The starting design is a nanobody that lays its CDR3 along a strand of the target, a bacterial protein with a polymerase beta nucleotidyltransferase domain, and rests against a neighbouring helix. All structures and binding effects here are predictions, and none has been measured.

Target: MNPANAHIDNQLRQVLERHPLIRLAILFGSVAKGTAGFESDLDLAVGAARPLTVQQMMALIEDLVEMSGRPIDLIDLSTVGEPLLGQIIAHGRRIIGSDTDYVNVVLKHIYNEADFVPLQKRILKERREAWIGK

Starting nanobody: QVQLQESGGGLVQAGGSLRLSCAASGTSDIVLDMGWYRQAPGKERELVAGITDGGTTKYADSVKGRFTISRDNAKNTVYLQMNSLKPEDTAVYYCAVIILSREIPGRVRAYWGQGTQVTVSS

Predicted complex (target, then binder):
């Protein structure tokens, strides 16, 4: 583990403790890669059970500004689309969040790219029928 | 990209006044909040004053009644009128803006200015 990554990851976790509605956070961009310069953005994608309000996003971004002193690029994972979602998954590092929450975001990306709606409908129908049968 | 041009800092005697300004350029996105933070040597950065695009203001308790924030939305420019300055107001003052993306729902960005020194001599 890169010591510089451990430092920023711990700082982010401390900030995120003050924002308990956020269940998943993924650091991406040059800071996540360890290639950030002095003026590089802190790029963070976050997810909650519901889309975050502008007020909730603003409260988090103010804390990130105070913590890092960097320009901030903050993304709500529940509303983000492609190609940005794919880039976040491909190049990002998870800071907080369960495996289930992370996999659900990865599945969202896969569904977006594969036009997965017809298969998803069939799977849900089969699960519903099994559930009703008992 | 987004650029912030700060001006108005300098040296002033206690009881004096300064007016800071910061112009944001290089974006067609929505500039939601504009404001000022400050950092004195050995201290953490603290919010001084903020103003929303609708004109709602907030102030740190230490500056209420002495500092006034305002903005000109047509120019994307924020101003901080600092009156009755005290030596404890000595700090680097940073303009900050919060921008909501028009193109990507749920994307909010924050930018800092380079800072301007304010020094209040006693």
């Amino acid at each position: 583990m890169n010591p510089a990554n451990a430092h920023i990851d711990n700082q982010l976790r401390q900030v995120l403790e003050r924002h308990p509605l956020i269940r998943l956070a993924i650091l991406f961009g040059s800071v996540a890669k360890g290639t950030a310069g002095f003026e590089s953005d802190l790029d963070l994608a976050v997810g909650a059970a519901r889309p975050l309000t502008v007020q909730q996003m603003m409260a988090l971004i103010e804390d990130l500004v105070e913590m890092s002193g960097r320009p901030i690029d903050l993304i709500d994972l529940s509303t983000v689309g492609e190609p940005l979602l794919g880039q976040i998954i491909a190049h990002g590092r998870r800071i907080i969040g369960s495996d289930t929450d992370y996999v659900n975001v990865v599945l969202k990306h896969i569904y977006n790219e594969a036009d997965f709606v017809p298969l998803q409908k069939r799977i849900l129908k089969e699960r519903r029928e099994a559930w009703i049968g008992k | 990209q987004v650029q912030l041009q700060e001006s108005g800092g300098g040296l002033v005697q206690a009881g004096g006044s300064l007016r800071l300004s910061c112009a944001a350029s290089g974006t067609s996105d929505i500039v939601l909040d504009m404001g000022w933070y400050r950092q004195a040597p050995g201290k953490e950065r603290e919010l001084v004053a903020g103003i929303t695009d609708g004109g709602t203001t907030k102030y740190a308790d230490s500056v209420k009644g002495r500092f006034t924030i305002s903005r000109d939305n047509a120019k994307n420019t924020v101003y901080l009128q600092m009156n009755s300055l005290k030596p404890e107001d000595t700090a680097v003052y940073y303009c900050a803006v919060i921008i909501l993306s028009r193109e990507i729902p749920g994307r909010v960005r924050a930018y800092w200015g380079q800072g301007t020194q304010v020094t209040v001599s006693s």

Numbering runs sequentially along each chain, with no antibody scheme. Binder G106, V108 and A110 form backbone hydrogen bonds with target D76, L74 and I72, and binder R107 makes a salt bridge with target D73. On the target helix, M57, M58, I61 and V65 offer a hydrophobic surface, while E62 pairs with binder K58 and lies close to binder D33. Each trial alters the parent sequence, meaning the best design so far.

Per the model, R107->N/Y111->H probably lowers affinity. The variant cannot be placed reliably on the target. R107 pairs with target D73 and lies against I75, whereas Y111 has no steady contact, so the likelier cause is that short, neutral asparagine cannot replace the salt bridge.

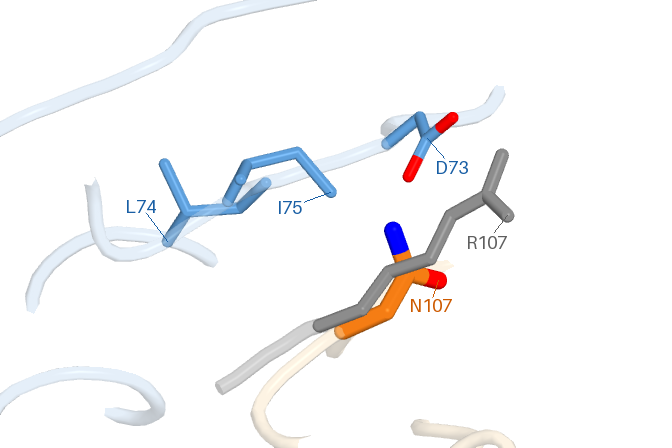
R107->N laid onto the parent's pose near target D73, L74 and I75, with the old side chain gray, the new one orange and target residues blue. In every panel, a dashed line is a polar contact in that particular model; the description keeps to bonds found in a majority of the models.

Swapped into the parent sequence, I98->P/P105->L is predicted to impair binding severely, leaving no dependable pose. In the parent, I98 touches target I61 and the P105 backbone hydrogen bonds to target T79. Adding one proline and removing another could reshape CDR3, though either substitution might be responsible.

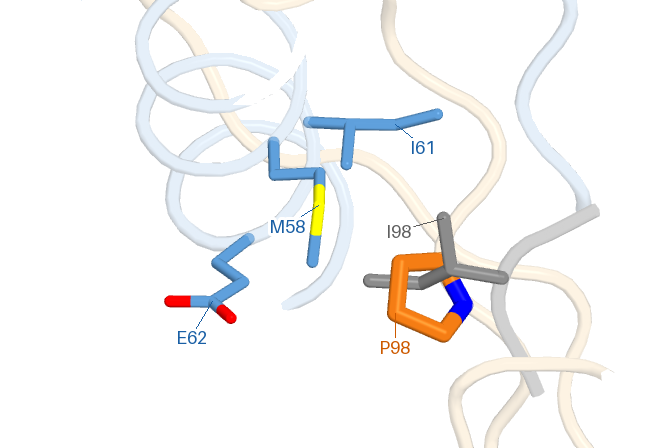
I98->P laid onto the parent's pose, with target M58, I61 and E62.

Versus the parent sequence, K58->R/V108->N is probably a much weaker binder, and the model finds no convincing placement. Arginine keeps the charge that pairs with target E62. Asparagine is more suspect, since it puts a polar amide where valine sits against hydrophobic target M57 and I61.

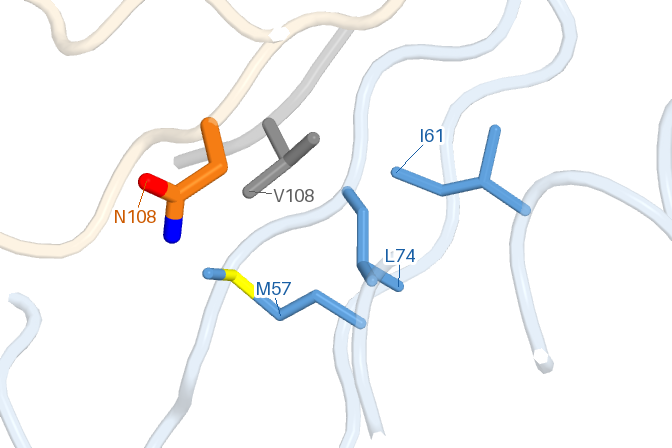
V108->N beside target M57, I61 and L74.

For I99->L/V108->L, the prediction is that the pair helps binding. Position 99 has no steady target contact before or after. L108 keeps valine's backbone bond to target L74 and its contacts with M57 and I61, and also reaches M58, so fuller coverage of the helix is a plausible explanation. Both substitutions are carried forward.

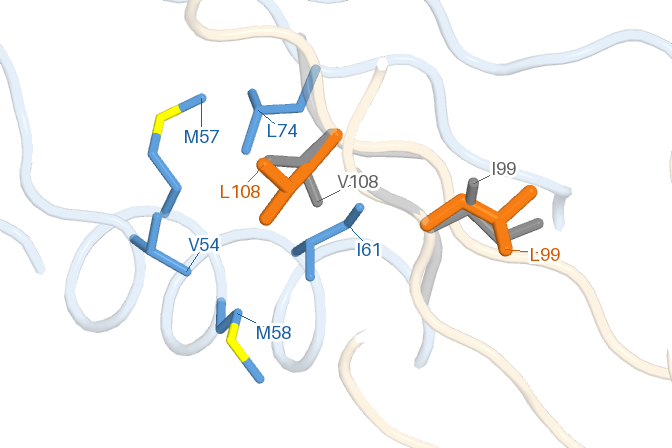
V108->L and I99->L, with target V54, M57, M58, I61 and L74.

Engineered into the new parent, L32->P/L108->F is expected to loosen binding greatly, and no reliable pose emerges. L32 lies against target M58, and proline could disturb both that contact and the CDR1 backbone. Phenylalanine adds bulk beside the same helix. This trial alone cannot separate the two effects.

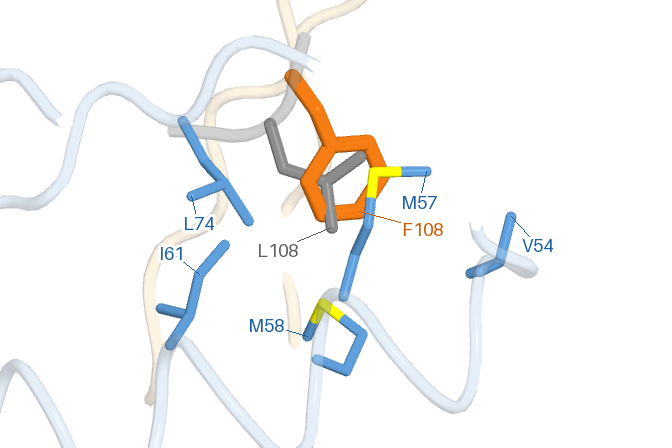
L108->F among target V54, M57, M58, I61 and L74.

With G106->A/L108->A, the binder may well bind far less avidly, as the model cannot settle on a complex. Both parent residues bond to the target strand through their backbones, which alanine could also do in principle. Its methyl group, however, is probably too short to replace leucine against target M57, M58 and I61.

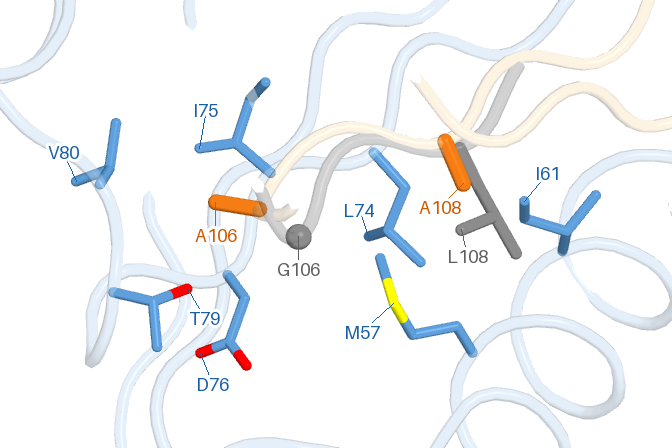
L108->A and G106->A, with target M57, I61, L74, I75, D76, T79 and V80.

Per the model, D33->N/L108->F probably boosts affinity. N33 still touches target M58, and a hydrogen bond to target E62 replaces the close approach of two negative charges. F108 retains target M57 and the L74 backbone bond, trading M58 and I61 for V54. Phenylalanine can evidently fit here, which casts suspicion on P32 in the earlier pairing. Both substitutions join the parent sequence.

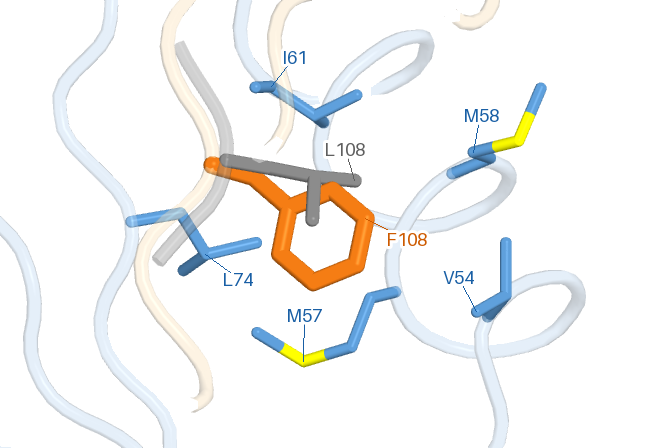
L108->F and nearby target V54, M57, M58, I61 and L74.

Swapped into this parent, I98->L/R107->K sharply impairs predicted binding, with no trustworthy pose. Both substitutions look conservative. Leucine may meet target I61 differently, and lysine lacks arginine's broad guanidinium group for pairing with target D73, but neither explanation is isolated.

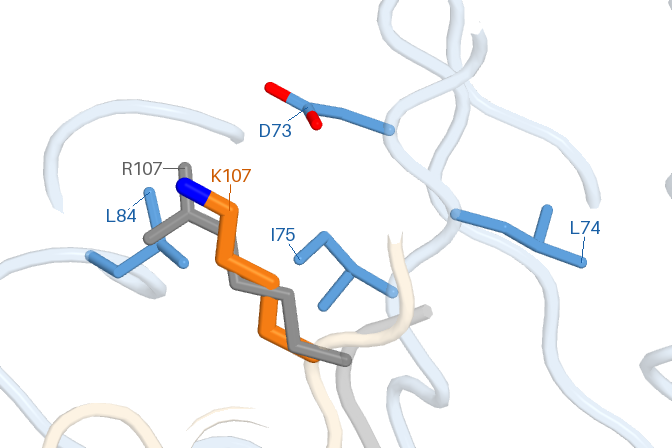
R107->K beside target D73, L74, I75 and L84.

Versus the parent sequence, K58->D/I104->L is probably the weaker binder. Position 104 only grazes target L84 with either side chain. D58 loses the salt bridge to target E62 and makes no steady contact, which likely outweighs a new contact between binder Y111 and target P71.

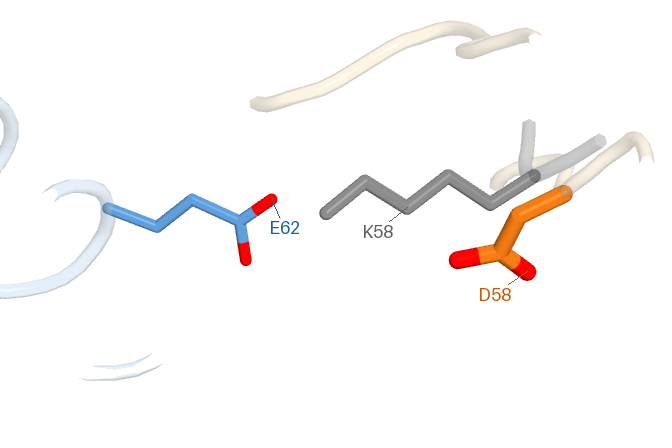
K58->D shown with target E62.

The forecast for N33->T/F108->R is that it hurts binding badly, and the complex is left unresolved. Threonine may forfeit the N33 hydrogen bond to target E62. Arginine brings a charge to where phenylalanine meets target V54 and M57, probably a poor match for that greasy surface.

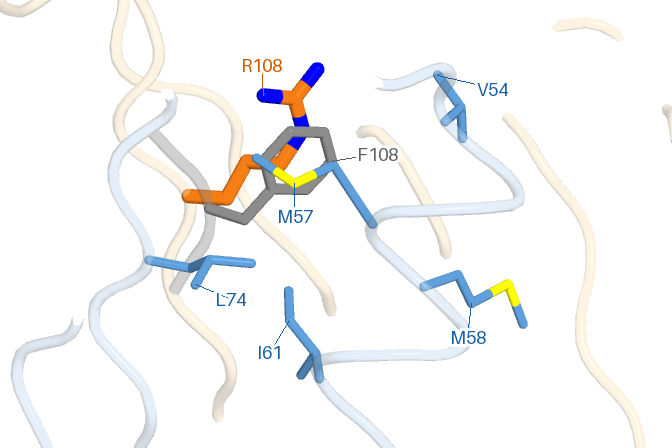
F108->R with target V54, M57, M58, I61 and L74.

Engineered into the parent sequence, L32->K/F108->L tightens binding in the model. K32 touches target M58 as leucine did, presumably through the hydrocarbon part of its side chain. L108 gives up target V54 but recovers M58 and I61, keeping M57 and the L74 backbone bond. Leucine may suit this patch better, though lysine could also contribute. Both are carried forward.

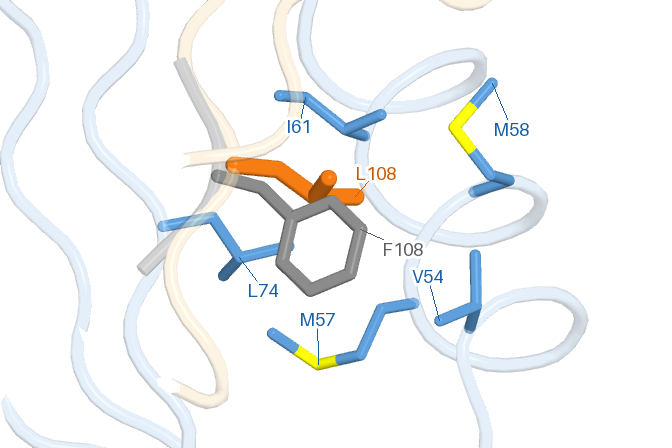
F108->L amid target V54, M57, M58, I61 and L74.

With G106->H/L108->V, the binder may well bind about as avidly as before. H106 keeps the backbone bond to target D76, adds hydrogen bonds to D76 and the L52 backbone, and rests against D76 and T79. Binder R45 also gains a bond to the target E66 backbone, while V108 loses target M58. Gains and losses may cancel, and the parent sequence stays.

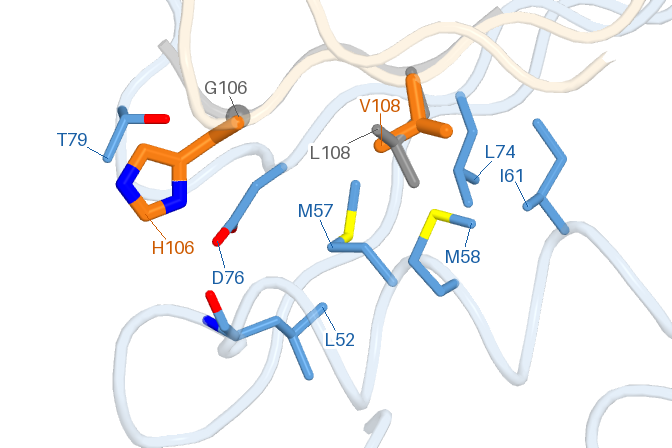
L108->V and G106->H, with target L52, M57, M58, I61, L74, D76 and T79.

Per the model, R109->N/A110->F probably raises affinity. R109 simply lies against target D73, whereas N109 also hydrogen bonds to it and to the target I72 backbone. F110 keeps alanine's backbone bond to I72 and its contacts with I61 and I72, and extends to target V65. Elsewhere, binder K32 shifts from target M58 to V54, L108 loses M58, and binder Y37 loses target E66. Either substitution could supply the gain, and both are kept.

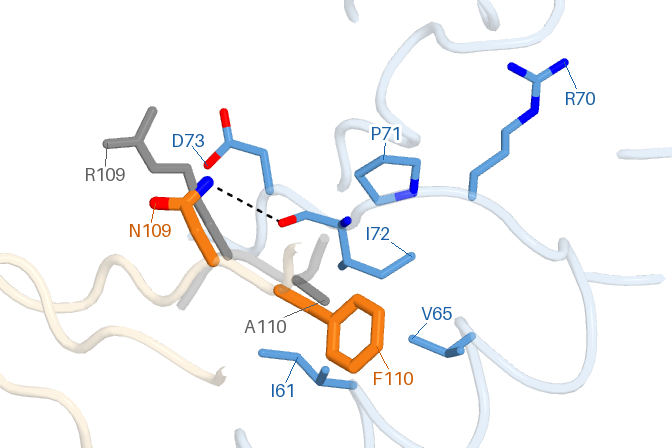
A110->F and R109->N, with target I61, V65, R70, P71, I72 and D73.

Swapped into that parent, N109->F/F110->Y is expected to impair binding. Y110 makes the same contacts as phenylalanine. F109 still touches target D73 but cannot form asparagine's side-chain hydrogen bonds, and the bonds to D73 and I72 disappear. That seems the likelier cause, although several surrounding contacts also shift.

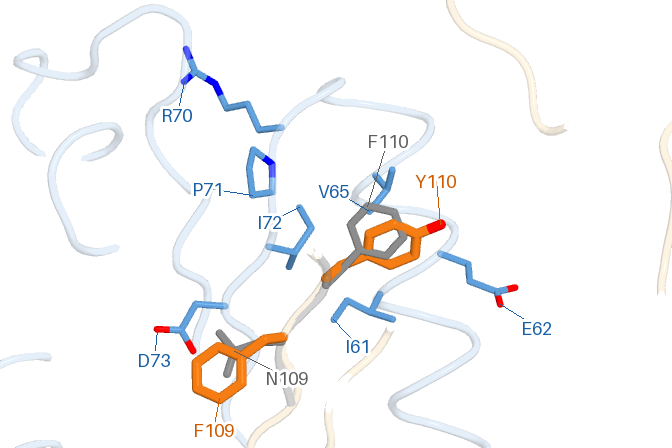
F110->Y and N109->F, with target I61, E62, V65, R70, P71, I72 and D73.

Versus the parent sequence, N33->L/L108->W is probably a weaker binder. N33 by now only brushes target M58 and E62, and L33 sits more fully against M58. W108 adds target V54 and M58 to leucine's contacts, while binder Y111 gains target P71 and N109 loses its packing against target D73. The added contacts do not explain the decline, though tryptophan's bulk may strain the fit.

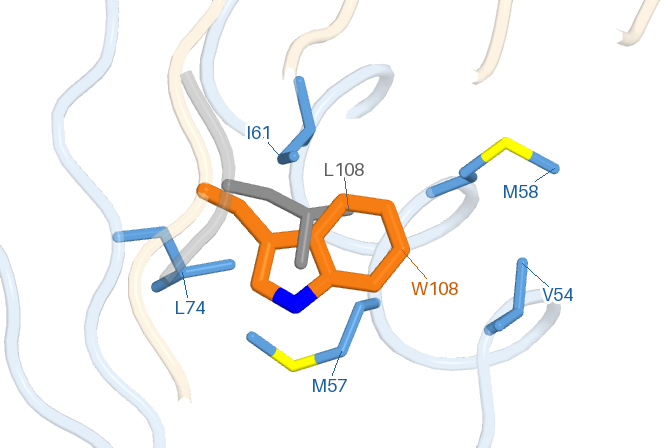
L108->W against target V54, M57, M58, I61 and L74.

For N109->R/F110->D, the prediction is a large loss of binding, with no credible pose. Arginine occupied position 109 in earlier parents, so aspartate is the stronger suspect. It puts a negative charge where phenylalanine nestles among hydrophobic target I61, V65 and I72.

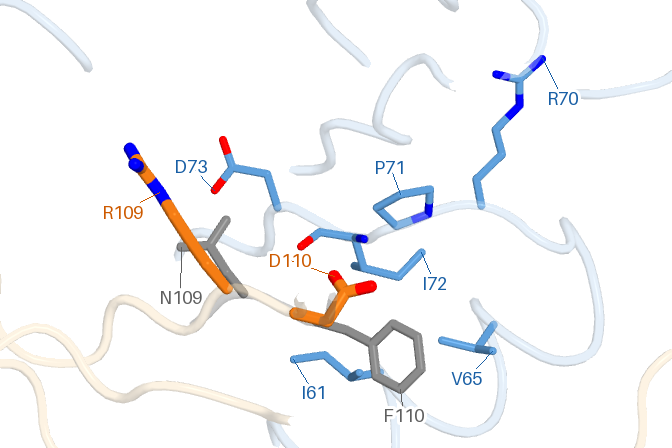
F110->D and N109->R laid onto the parent's pose, with target I61, V65, R70, P71, I72 and D73.

Engineered into the parent sequence, T56->S/F110->A roughly preserves predicted binding. Position 56 has no steady target contact either way. A110 loses target V65 but keeps I61, I72 and the backbone bond. Meanwhile binder K32 moves from target V54 to M58, L108 regains M58, and R45 bonds to the target E66 backbone. The ring thus seems dispensable, hinting that N109 mattered more in the earlier gain. The parent is retained.

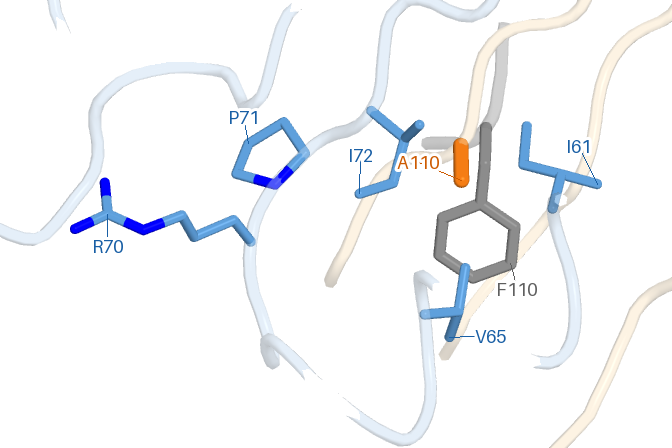
F110->A beside target I61, V65, R70, P71 and I72.

With G106->T/L108->A, the binder may well bind much less avidly. Both backbone bonds to the target strand survive, and T106 adds a contact with target T79, but A108 no longer reaches target M57 or I61. Since both variants with A108 fare very poorly, lost hydrophobic contact is the likely cause.

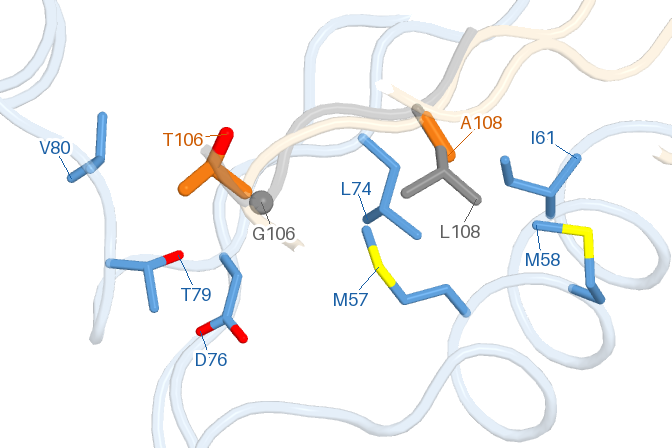
L108->A and G106->T, with target M57, M58, I61, L74, D76, T79 and V80.

The best design overall carries L32->K/D33->N/I99->L/V108->L/R109->N/A110->F. It is predicted to bind far better than the start, with a confidently modelled interface.

Final nanobody: QVQLQESGGGLVQAGGSLRLSCAASGTSDIVKNMGWYRQAPGKERELVAGITDGGTTKYADSVKGRFTISRDNAKNTVYLQMNSLKPEDTAVYYCAVILLSREIPGRLNFYWGQGTQVTVSS

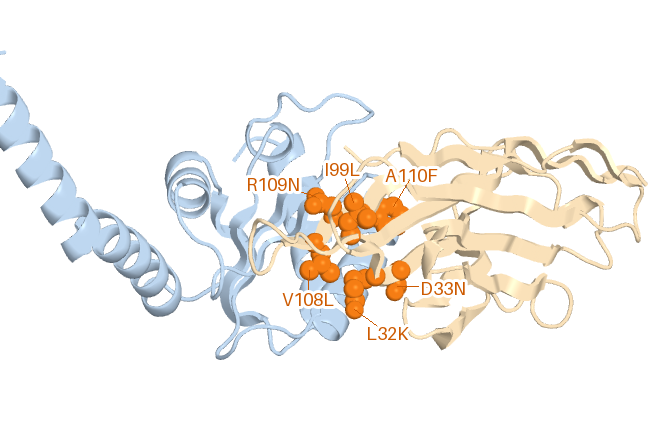
The whole final complex, with the target pale blue, the binder pale orange and side chains that differ from the start as orange spheres.

The predictions favor a CDR3 whose backbone at 106, 108 and 110 pairs with target D76, L74 and I72, with side chains matched to the surface alongside. Binder 108 wants a medium hydrophobic residue against target M57 and I61. Leucine features in the best design, and valine and phenylalanine are workable, while variants with alanine, asparagine, arginine or tryptophan all fall behind. Position 110 accepts alanine or phenylalanine, and 106 has room for histidine. Binder I98 and W112 extend the hydrophobic contact to target M58, I61 and V65.

Around that core, the predictions favor R107 and N109 facing target D73, and K58 with a neutral residue at 33 facing target E62. Because substitutions came in pairs, these preferences are inferences. The things to avoid appear to be acidic side chains near target E62, charge on the hydrophobic patch, new prolines at binder 32 or 98, and trading away the hydrogen bonds and salt bridges at binder 58, 107 and 109.